# A minibinder at the surface of an SH3 domain-containing protein

The target is an SH3 domain-containing protein from Pseudonocardiaceae, or possibly one domain of it: MNKIIGSAAATLLATGLALGTGTAHADVSAQCTQVWQYQVTAYGDMTDAQSGGSFVGWAIQGDVFNVRIKGSPRYYGANVNNGKWGWVLASKLQYTGNTWCA

The starting design is a minibinder of 83 residues: QNFLQFEADPDTNFGPLALASIAVSNEIVEKYGEKAIKFVLRAFDKLSDKYKDLDDEKEIEKIFKEMFEKKYKKKLEEYLKNQ

Here is the predicted structure of the unmutated complex.
């Protein structure tokens, strides 16, 4: 029973149709990674460290940046618009109000 | 005007890739105007992955200029007409 239900939810995710997304409700531990959606407000570097890191790409005004770690001075997350992970200055980010558990 | 002072954020260790990206982007934006900045930075973001292991800023600048002329100049001009 539980194995079949979990398989059906995984199958729905595998088919790319996530309407109703029952898989989030089936998590045994309810363990997930919180994600906070931000938007880039001014262009700047994406780097490979919270501070003192090296350039890996650009955060461009208007980019959507899904944050996983709220560090200082930079937040770590995924830039949806360039597909890169990295650290972006918190001062160049504005929270959209959207957050979820992934 | 203010774009010509574009620079990486102050807590970043600049590498030749970032320096070349800034230098070439400033040249292109000076010619085409600041509305070009998003297009140019996105184009060089894609190119930076391919050339990230190069350690000579001037060589990367040459590559970025060549690739811009070959792949992006016409697209940038079309992008700017549709603004």
């Amino acid at each position: 029973m539980n194995k079949i239900i979990g398989s059906a939810a995984a199958t729905l995710l595998a088919t790319g149709l996530a309407l109703g997304t029952g898989t989030a409700h089936a998590d045994v531990s309810a363990q997930c990674t919180q994600v906070w959606q931000y938007q880039v407000t001014a262009y700047g570097d994406m780097t490979d460290a919270q501070s003192g890191g090296s350039f890996v790409g650009w955060a461009i005004q208007g980019d959507v940046f899904n944050v996983r770690i709220k560090g200082s001075p930079r937040y770590y997350g995924a830039n949806v618009n360039n597909g890169k992970w990295g650290w972006v200055l918190a001062s160049k980010l504005q929270y959209t109000g959207n957050t979820w558990c992934a | 005007q203010n774009f010509l002072q574009f620079e990486a954020d102050p807590d970043t260790n600049f590498g030749p890739l970032a320096l070349a990206s800034i230098a070439v982007s400033n040249e292109i934006v000076e010619k085409y105007g600041e509305k070009a900045i998003k297009f140019v930075l996105r184009a060089f973001d894609k190119l930076s992955d391919k050339y990230k292991d190069l350690d000579d800023e001037k060589e990367i600048e040459k590559i970025f200029k060549e690739m811009f002329e070959k792949k992006y100049k016409k697209k940038l001009e079309e992008y700017l007409k549709n603004q």

The site lies across the target's strands and loops. It offers the aromatic side chains Y43, F55 and W58, aliphatic I60, and charged residues including D63, R74 and K84. The binder meets it with an N-terminal loop, helix 1 and helix 2. Both chains have a D45, so watch which one is meant.

Every structure and outcome here is a model's prediction, and none has been measured in a lab. Mutations are always in the binder, and each design is compared with the parent, the best design so far.

## The N-terminal loop and helices 1 and 2

We begin with D11L and D45Y. The binder's loop residue D11 makes a backbone hydrogen bond with the target's G52. Its D45, in helix 2, hydrogen-bonds to the target's N82 and W58 backbone and forms a salt bridge with K84. Is this design a poorer binder than the parent? Yes, it is predicted to be poorer. Both new residues only graze the target. Tyrosine probably cannot replace a compact, charged carboxylate among those polar partners, though D11L may share the blame.

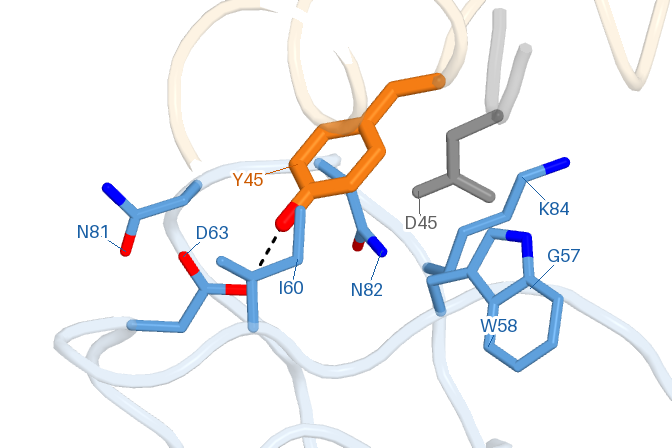
D45Y beside the target's W58, N82 and K84, with the old side chain gray, the new one orange and target residues blue. In every panel, a dashed line is a polar contact in that particular model; only those that persist from model to model count as bonds in the text.

Next come D9M and L17I. The binder's D9 forms a salt bridge with the target's R74 and rests on L89, while L17, in helix 1, lies against the target's F55. Would dropping this design mean missing a better binder? No, it is predicted to bind about the same, and the parent stays. I17 keeps the F55 contact, while M9 merely brushes the target's K92. The salt bridge may be dispensable, unless the isoleucine offsets its loss.

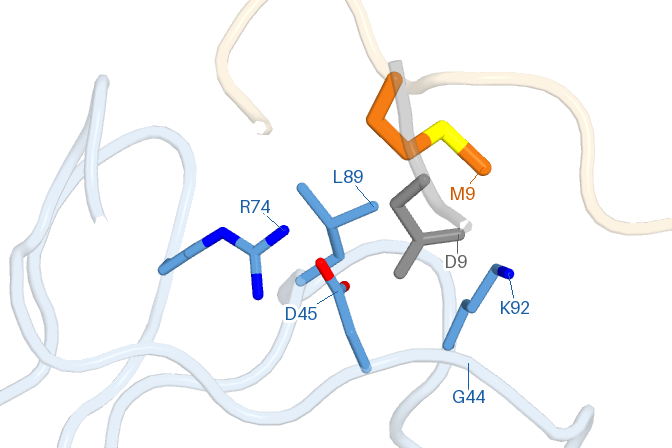
D9M with the target's R74, L89 and K92.

Now take K38F with D45G, both in helix 2. K38 lies against the target's I60, and the binder's D45 holds the polar network just described. Is binding increased, decreased or unchanged? It is sharply decreased in the prediction, which finds no reliable placement for the binder. Glycine removes the carboxylate and tends to destabilize helices, a plausible cause that we cannot separate from the new phenylalanine.

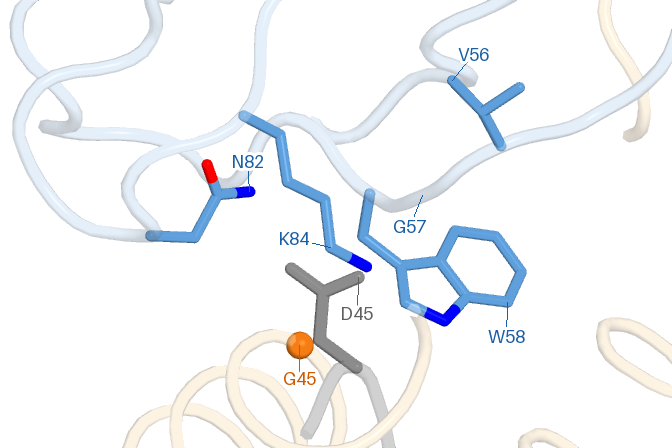
D45G with the target's W58, N82 and K84.

The binder's S21, in helix 1, touches the target's W58 and hydrogen-bonds to it. Does S21A loosen the hold on the target? Yes, the modelled hold is reduced. Alanine scarcely reaches W58, and the contact with the target's F55 passes from the binder's L17 to N13 and F14. The small hydroxyl seems to help seat the helix against the tryptophan.

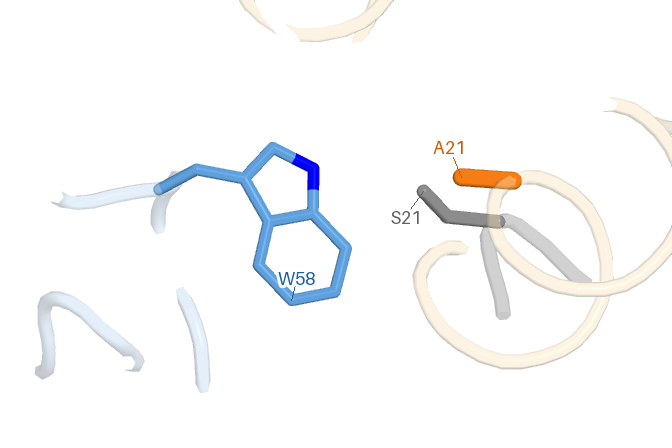
S21A beside the target's W58.

Consider R42Y and D49F, in helix 2. R42 lies along the target's I60 and N81 and forms a salt bridge with D63, while D49 pairs with the target's K84. Can we order this design without worrying about losing binding? No, predicted binding drops steeply, and no convincing complex emerges. Neither aromatic ring can supply the charge it replaces, so losing either salt bridge, or both, could be responsible.

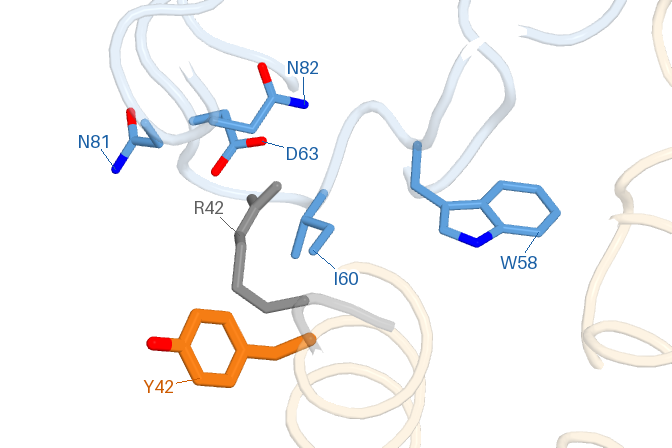
R42Y with the target's I60, D63 and N81.

Back in the loop, we try D11S and F14W. D11 has its backbone bond to the target's G52, and F14 only grazes the target's D45. Would this pair be a gain or a loss? A predicted gain, and it becomes the parent. S11 hydrogen-bonds to the G52 backbone, and W14 spreads across the target's D45, F55 and W58. The binder's E7 and N13 add backbone hydrogen bonds to K92 and F55 respectively, while its L17 leaves F55. The larger indole plausibly fills space that phenylalanine leaves open, but the credit belongs to the pair.

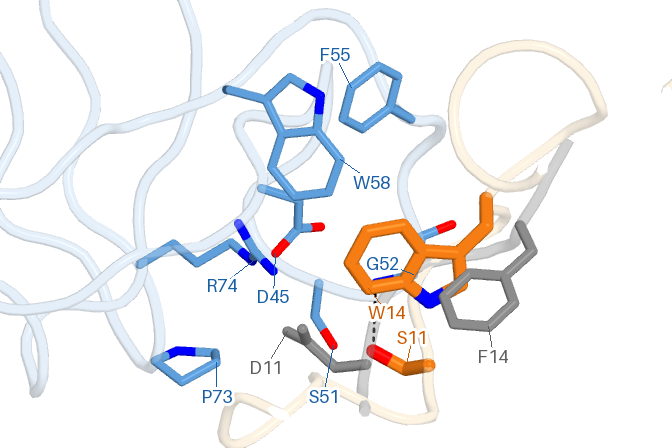
D11S and F14W with the target's D45, G52, F55 and W58.

R42L changes just the arginine that lies on the target's I60 and N81 and pairs with D63. Is this a poorer binder than the new parent? Yes, far poorer by prediction, with no dependable binding arrangement. Leucine is hydrophobic enough for I60 but is short and uncharged. Together with the tyrosine design, this suggests that the position needs arginine's reach and positive charge.

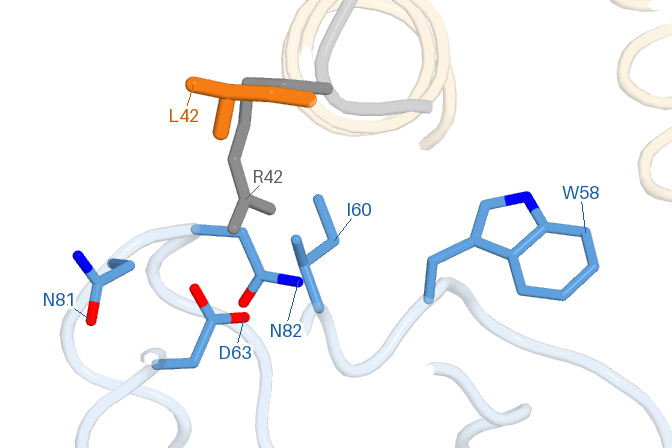
R42L with the target's I60, D63 and N81.

Now pair F6S with D45I. The binder's F6, in the loop, rests on the target's Y43 and W58, and its D45 still bonds to W58, N82 and K84. Would setting this design aside cost us a better binder? No, computed binding declines severely, and the model cannot settle on a complex. Serine gives up aromatic packing and isoleucine gives up the polar network, and either loss might be enough.

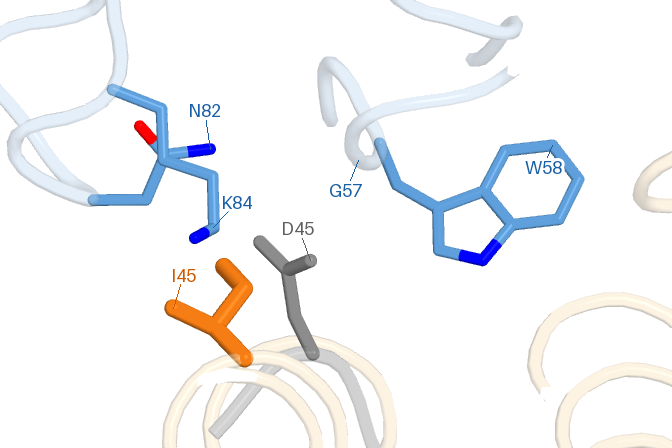
D45I with the target's W58, N82 and K84.

## The margins of the interface

In the current parent, the binder's L17 has no lasting contact with the target. Does L17Q increase binding, decrease it or leave it unchanged? It increases predicted binding, so Q17 is carried forward. The glutamine just brushes the target's F55. The binder's A18 gains contact with W58, and its T12 loses contact with the target's D45. A polar side chain may suit a position that no longer packs on F55, though the contacts offer no clear explanation.

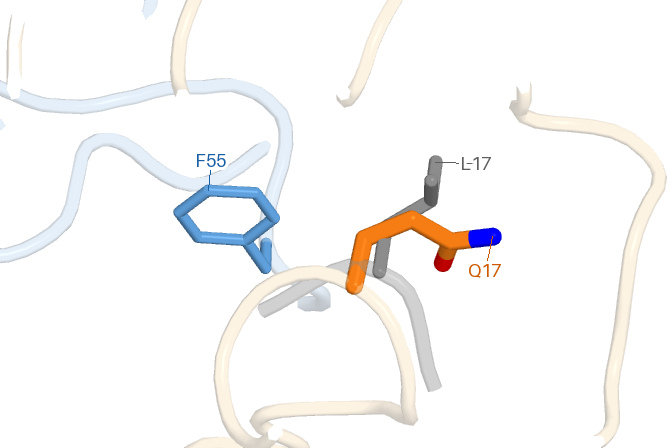
L17Q beside the target's F55.

The binder's K50, in helix 2, also makes no regular contact with the target. Does K50E weaken the hold? Yes, the expected hold is weaker. E50 stays clear of the target too, and A18 loses its contact with W58. Reversing a charge might disturb the helix or longer-range electrostatics, but no direct contact accounts for the result.

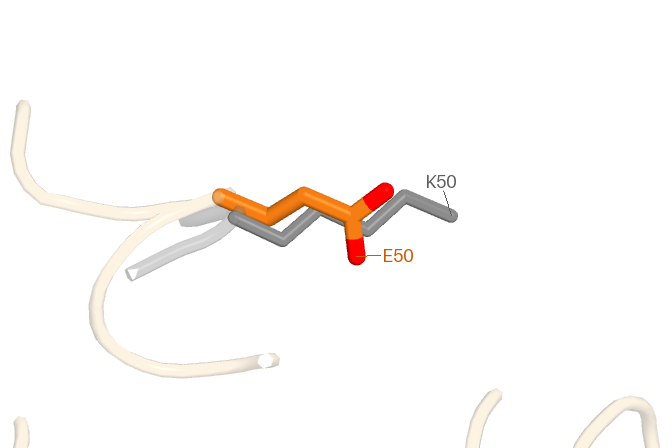
K50E, with no target residue close enough to be drawn.

Near the N-terminus, the binder's Q5 lightly touches the target's Y43. Is Q5E safe to order? No, binding is predicted to drop. E5 makes no lasting contact, A18 again leaves the target's W58, and T12 regains the target's D45. The added negative charge may be unwelcome, although these small shifts do not establish why.

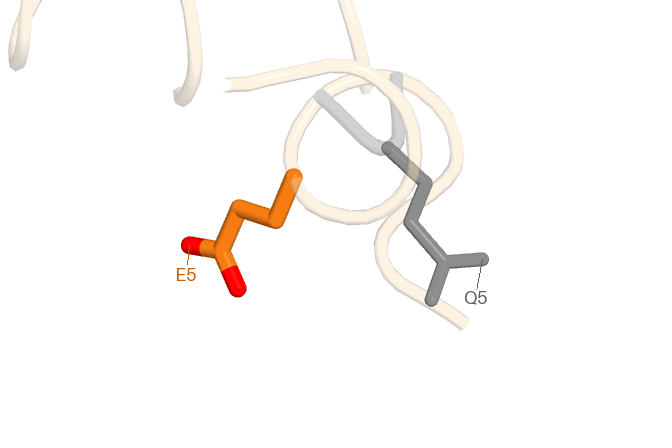
Q5E, with the old binder laid onto the new pose and no target residue close enough to be drawn.

## Around the target's Y43 and W58

Take W14F with I37E. In this parent, W14 rests on the target's D45 and W58, and I37, in helix 2, rests on the target's Y43. Gain or loss? A loss, according to the prediction. F14 contacts the target's D45 and F55 but misses W58, and E37 hardly touches Y43. The smaller ring and the charged replacement for a hydrophobic residue each give up packing, so both may contribute.

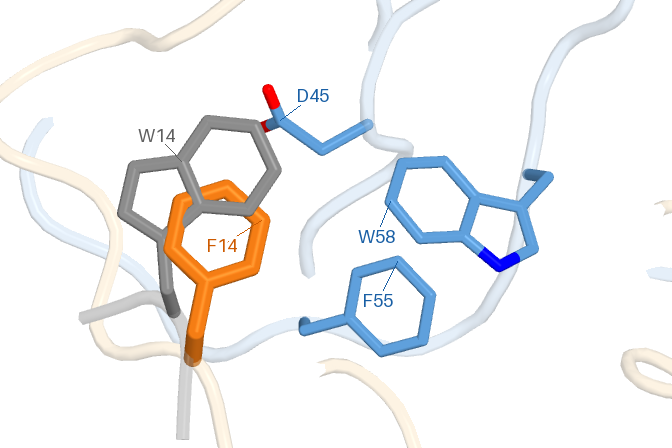
W14F with the target's D45, F55 and W58.

Next are I37L and E57Q. I37 sits against the target's Y43, while the binder's E57, in helix 3, has no stable target contact. Is this design a poorer binder? No, it is predicted to be better, and both mutations enter the parent. L37 keeps the Y43 contact, and Q57 stays off the target. The binder's K38 gains a hydrogen bond to the target's Q61 backbone, and T12 settles on the target's D45 and F55, while A18 leaves W58. Leucine may seat helix 2 more comfortably, but this design alone cannot separate the two mutations.

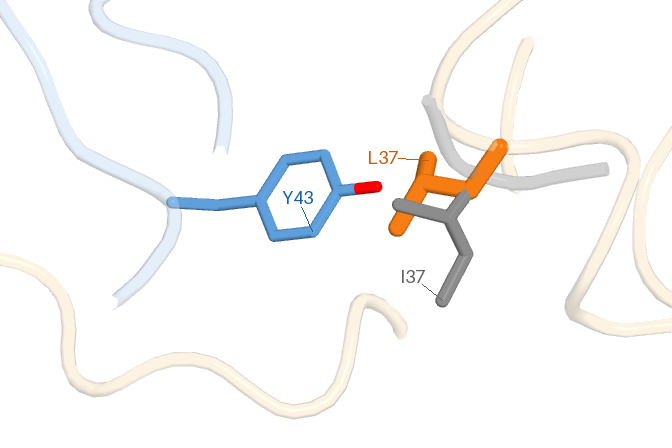
I37L beside the target's Y43.

L37I puts isoleucine back where leucine rests on the target's Y43, and keeps Q57. Would skipping it mean missing a better binder? No, predicted binding falls a long way. I37 still lies against Y43, so the contacts do not explain the drop. With Q57 present, however, leucine is clearly favored, perhaps because isoleucine branches nearer the backbone and fits a helix less easily.

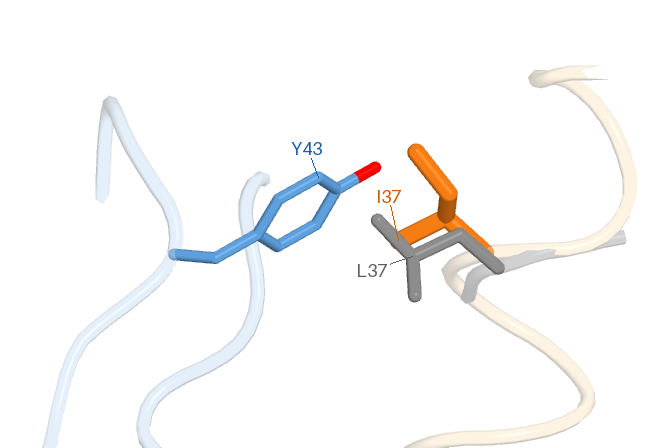
L37I beside the target's Y43.

One turn along helix 2, L41 touches the target's Y43, W58 and I60. With L41A, does binding rise, fall or stay level? It falls heavily in the model. A41 keeps Y43 and I60 but cannot reach W58. The binder also loses K38's bond to the target's Q61 and D9's contact with L89. Leucine probably fills the space among the three target side chains in a way that a methyl group cannot.

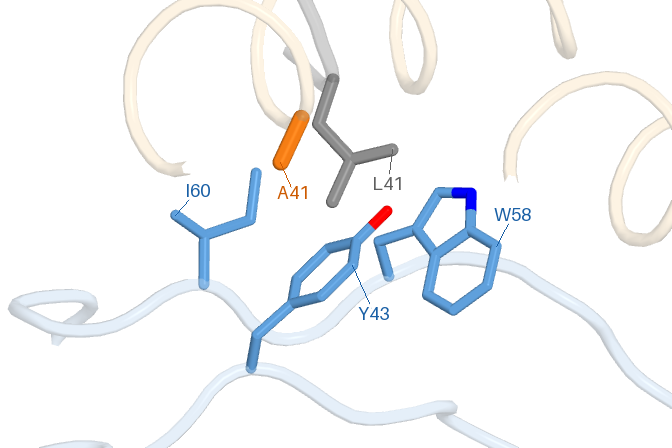
L41A with the target's Y43, W58 and I60.

Now combine L41Q with D49K. L41 fills that same hydrophobic patch, and D49 forms a salt bridge with the target's K84. Does the binder's hold suffer? Yes, the predicted hold is greatly reduced, with no trustworthy placement on the target. Glutamine would put a polar amide into the patch, and lysine would face a like charge. Either could be the cause.

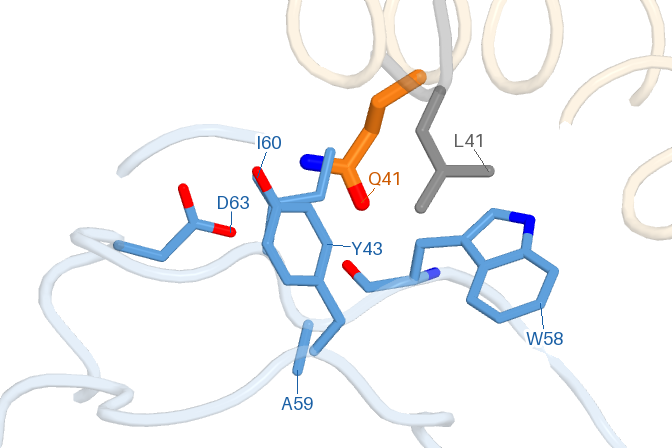
L41Q, laid onto the earlier design's pose, with the target's Y43, W58 and I60.

The binder's W14 now spans the target's D45, F55 and W58. Can we order W14Y and expect to keep our binding? No, the prediction is for weaker binding. Y14 hydrogen-bonds to the target's D45 and keeps F55, but loses W58, as phenylalanine did. Neither the new bond nor A18's return to W58 makes up the difference, which suggests that the indole's breadth matters more.

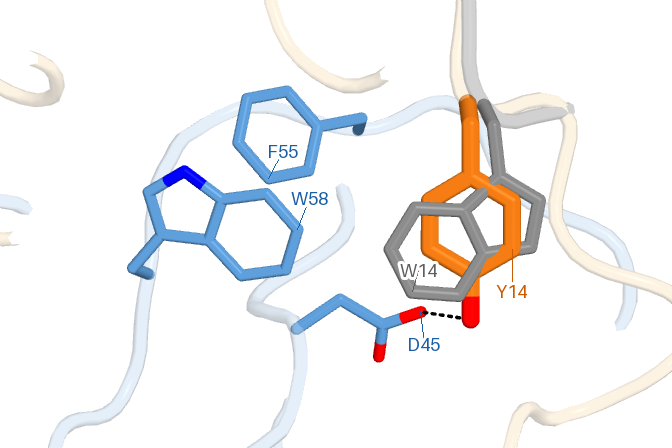
W14Y with the target's D45, F55 and W58.

## The interface as a whole

The best design carries D11S, F14W, L17Q, I37L and E57Q. Its interface is confidently modelled, and it is predicted to bind far better than the start.

Its sequence is: QNFLQFEADPSTNWGPQALASIAVSNEIVEKYGEKALKFVLRAFDKLSDKYKDLDDQKEIEKIFKEMFEKKYKKKLEEYLKNQ

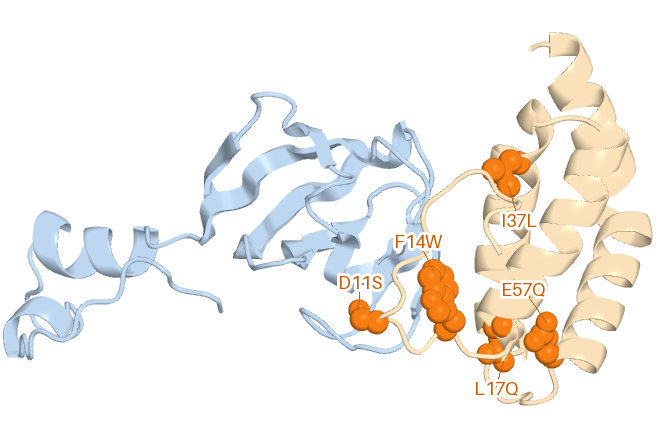
The whole final complex, with the target pale blue, the binder pale orange and the side chains that differ from the start as orange spheres.

So what does this target want? The predictions favor well-fitted hydrophobic cover for its Y43, F55, W58 and I60. On the binder, that means tryptophan at 14 and leucines at 37 and 41, with F6 also resting on Y43 and W58. Serine is preferred to alanine at 21, and glutamine to leucine at 17 once W14 is present.

They also favor complementary charges along helix 2: the binder's R42 for the target's D63, and its D45 and D49 for K84. The evidence is most direct for R42, since the two aspartates change only alongside other mutations, as does F6.

The predictions argue against removing those charges, shrinking the side chains at 14 or 41, and using isoleucine at 37. They also disfavor glutamate at 5 or 50, even though those positions have little or no contact with the target.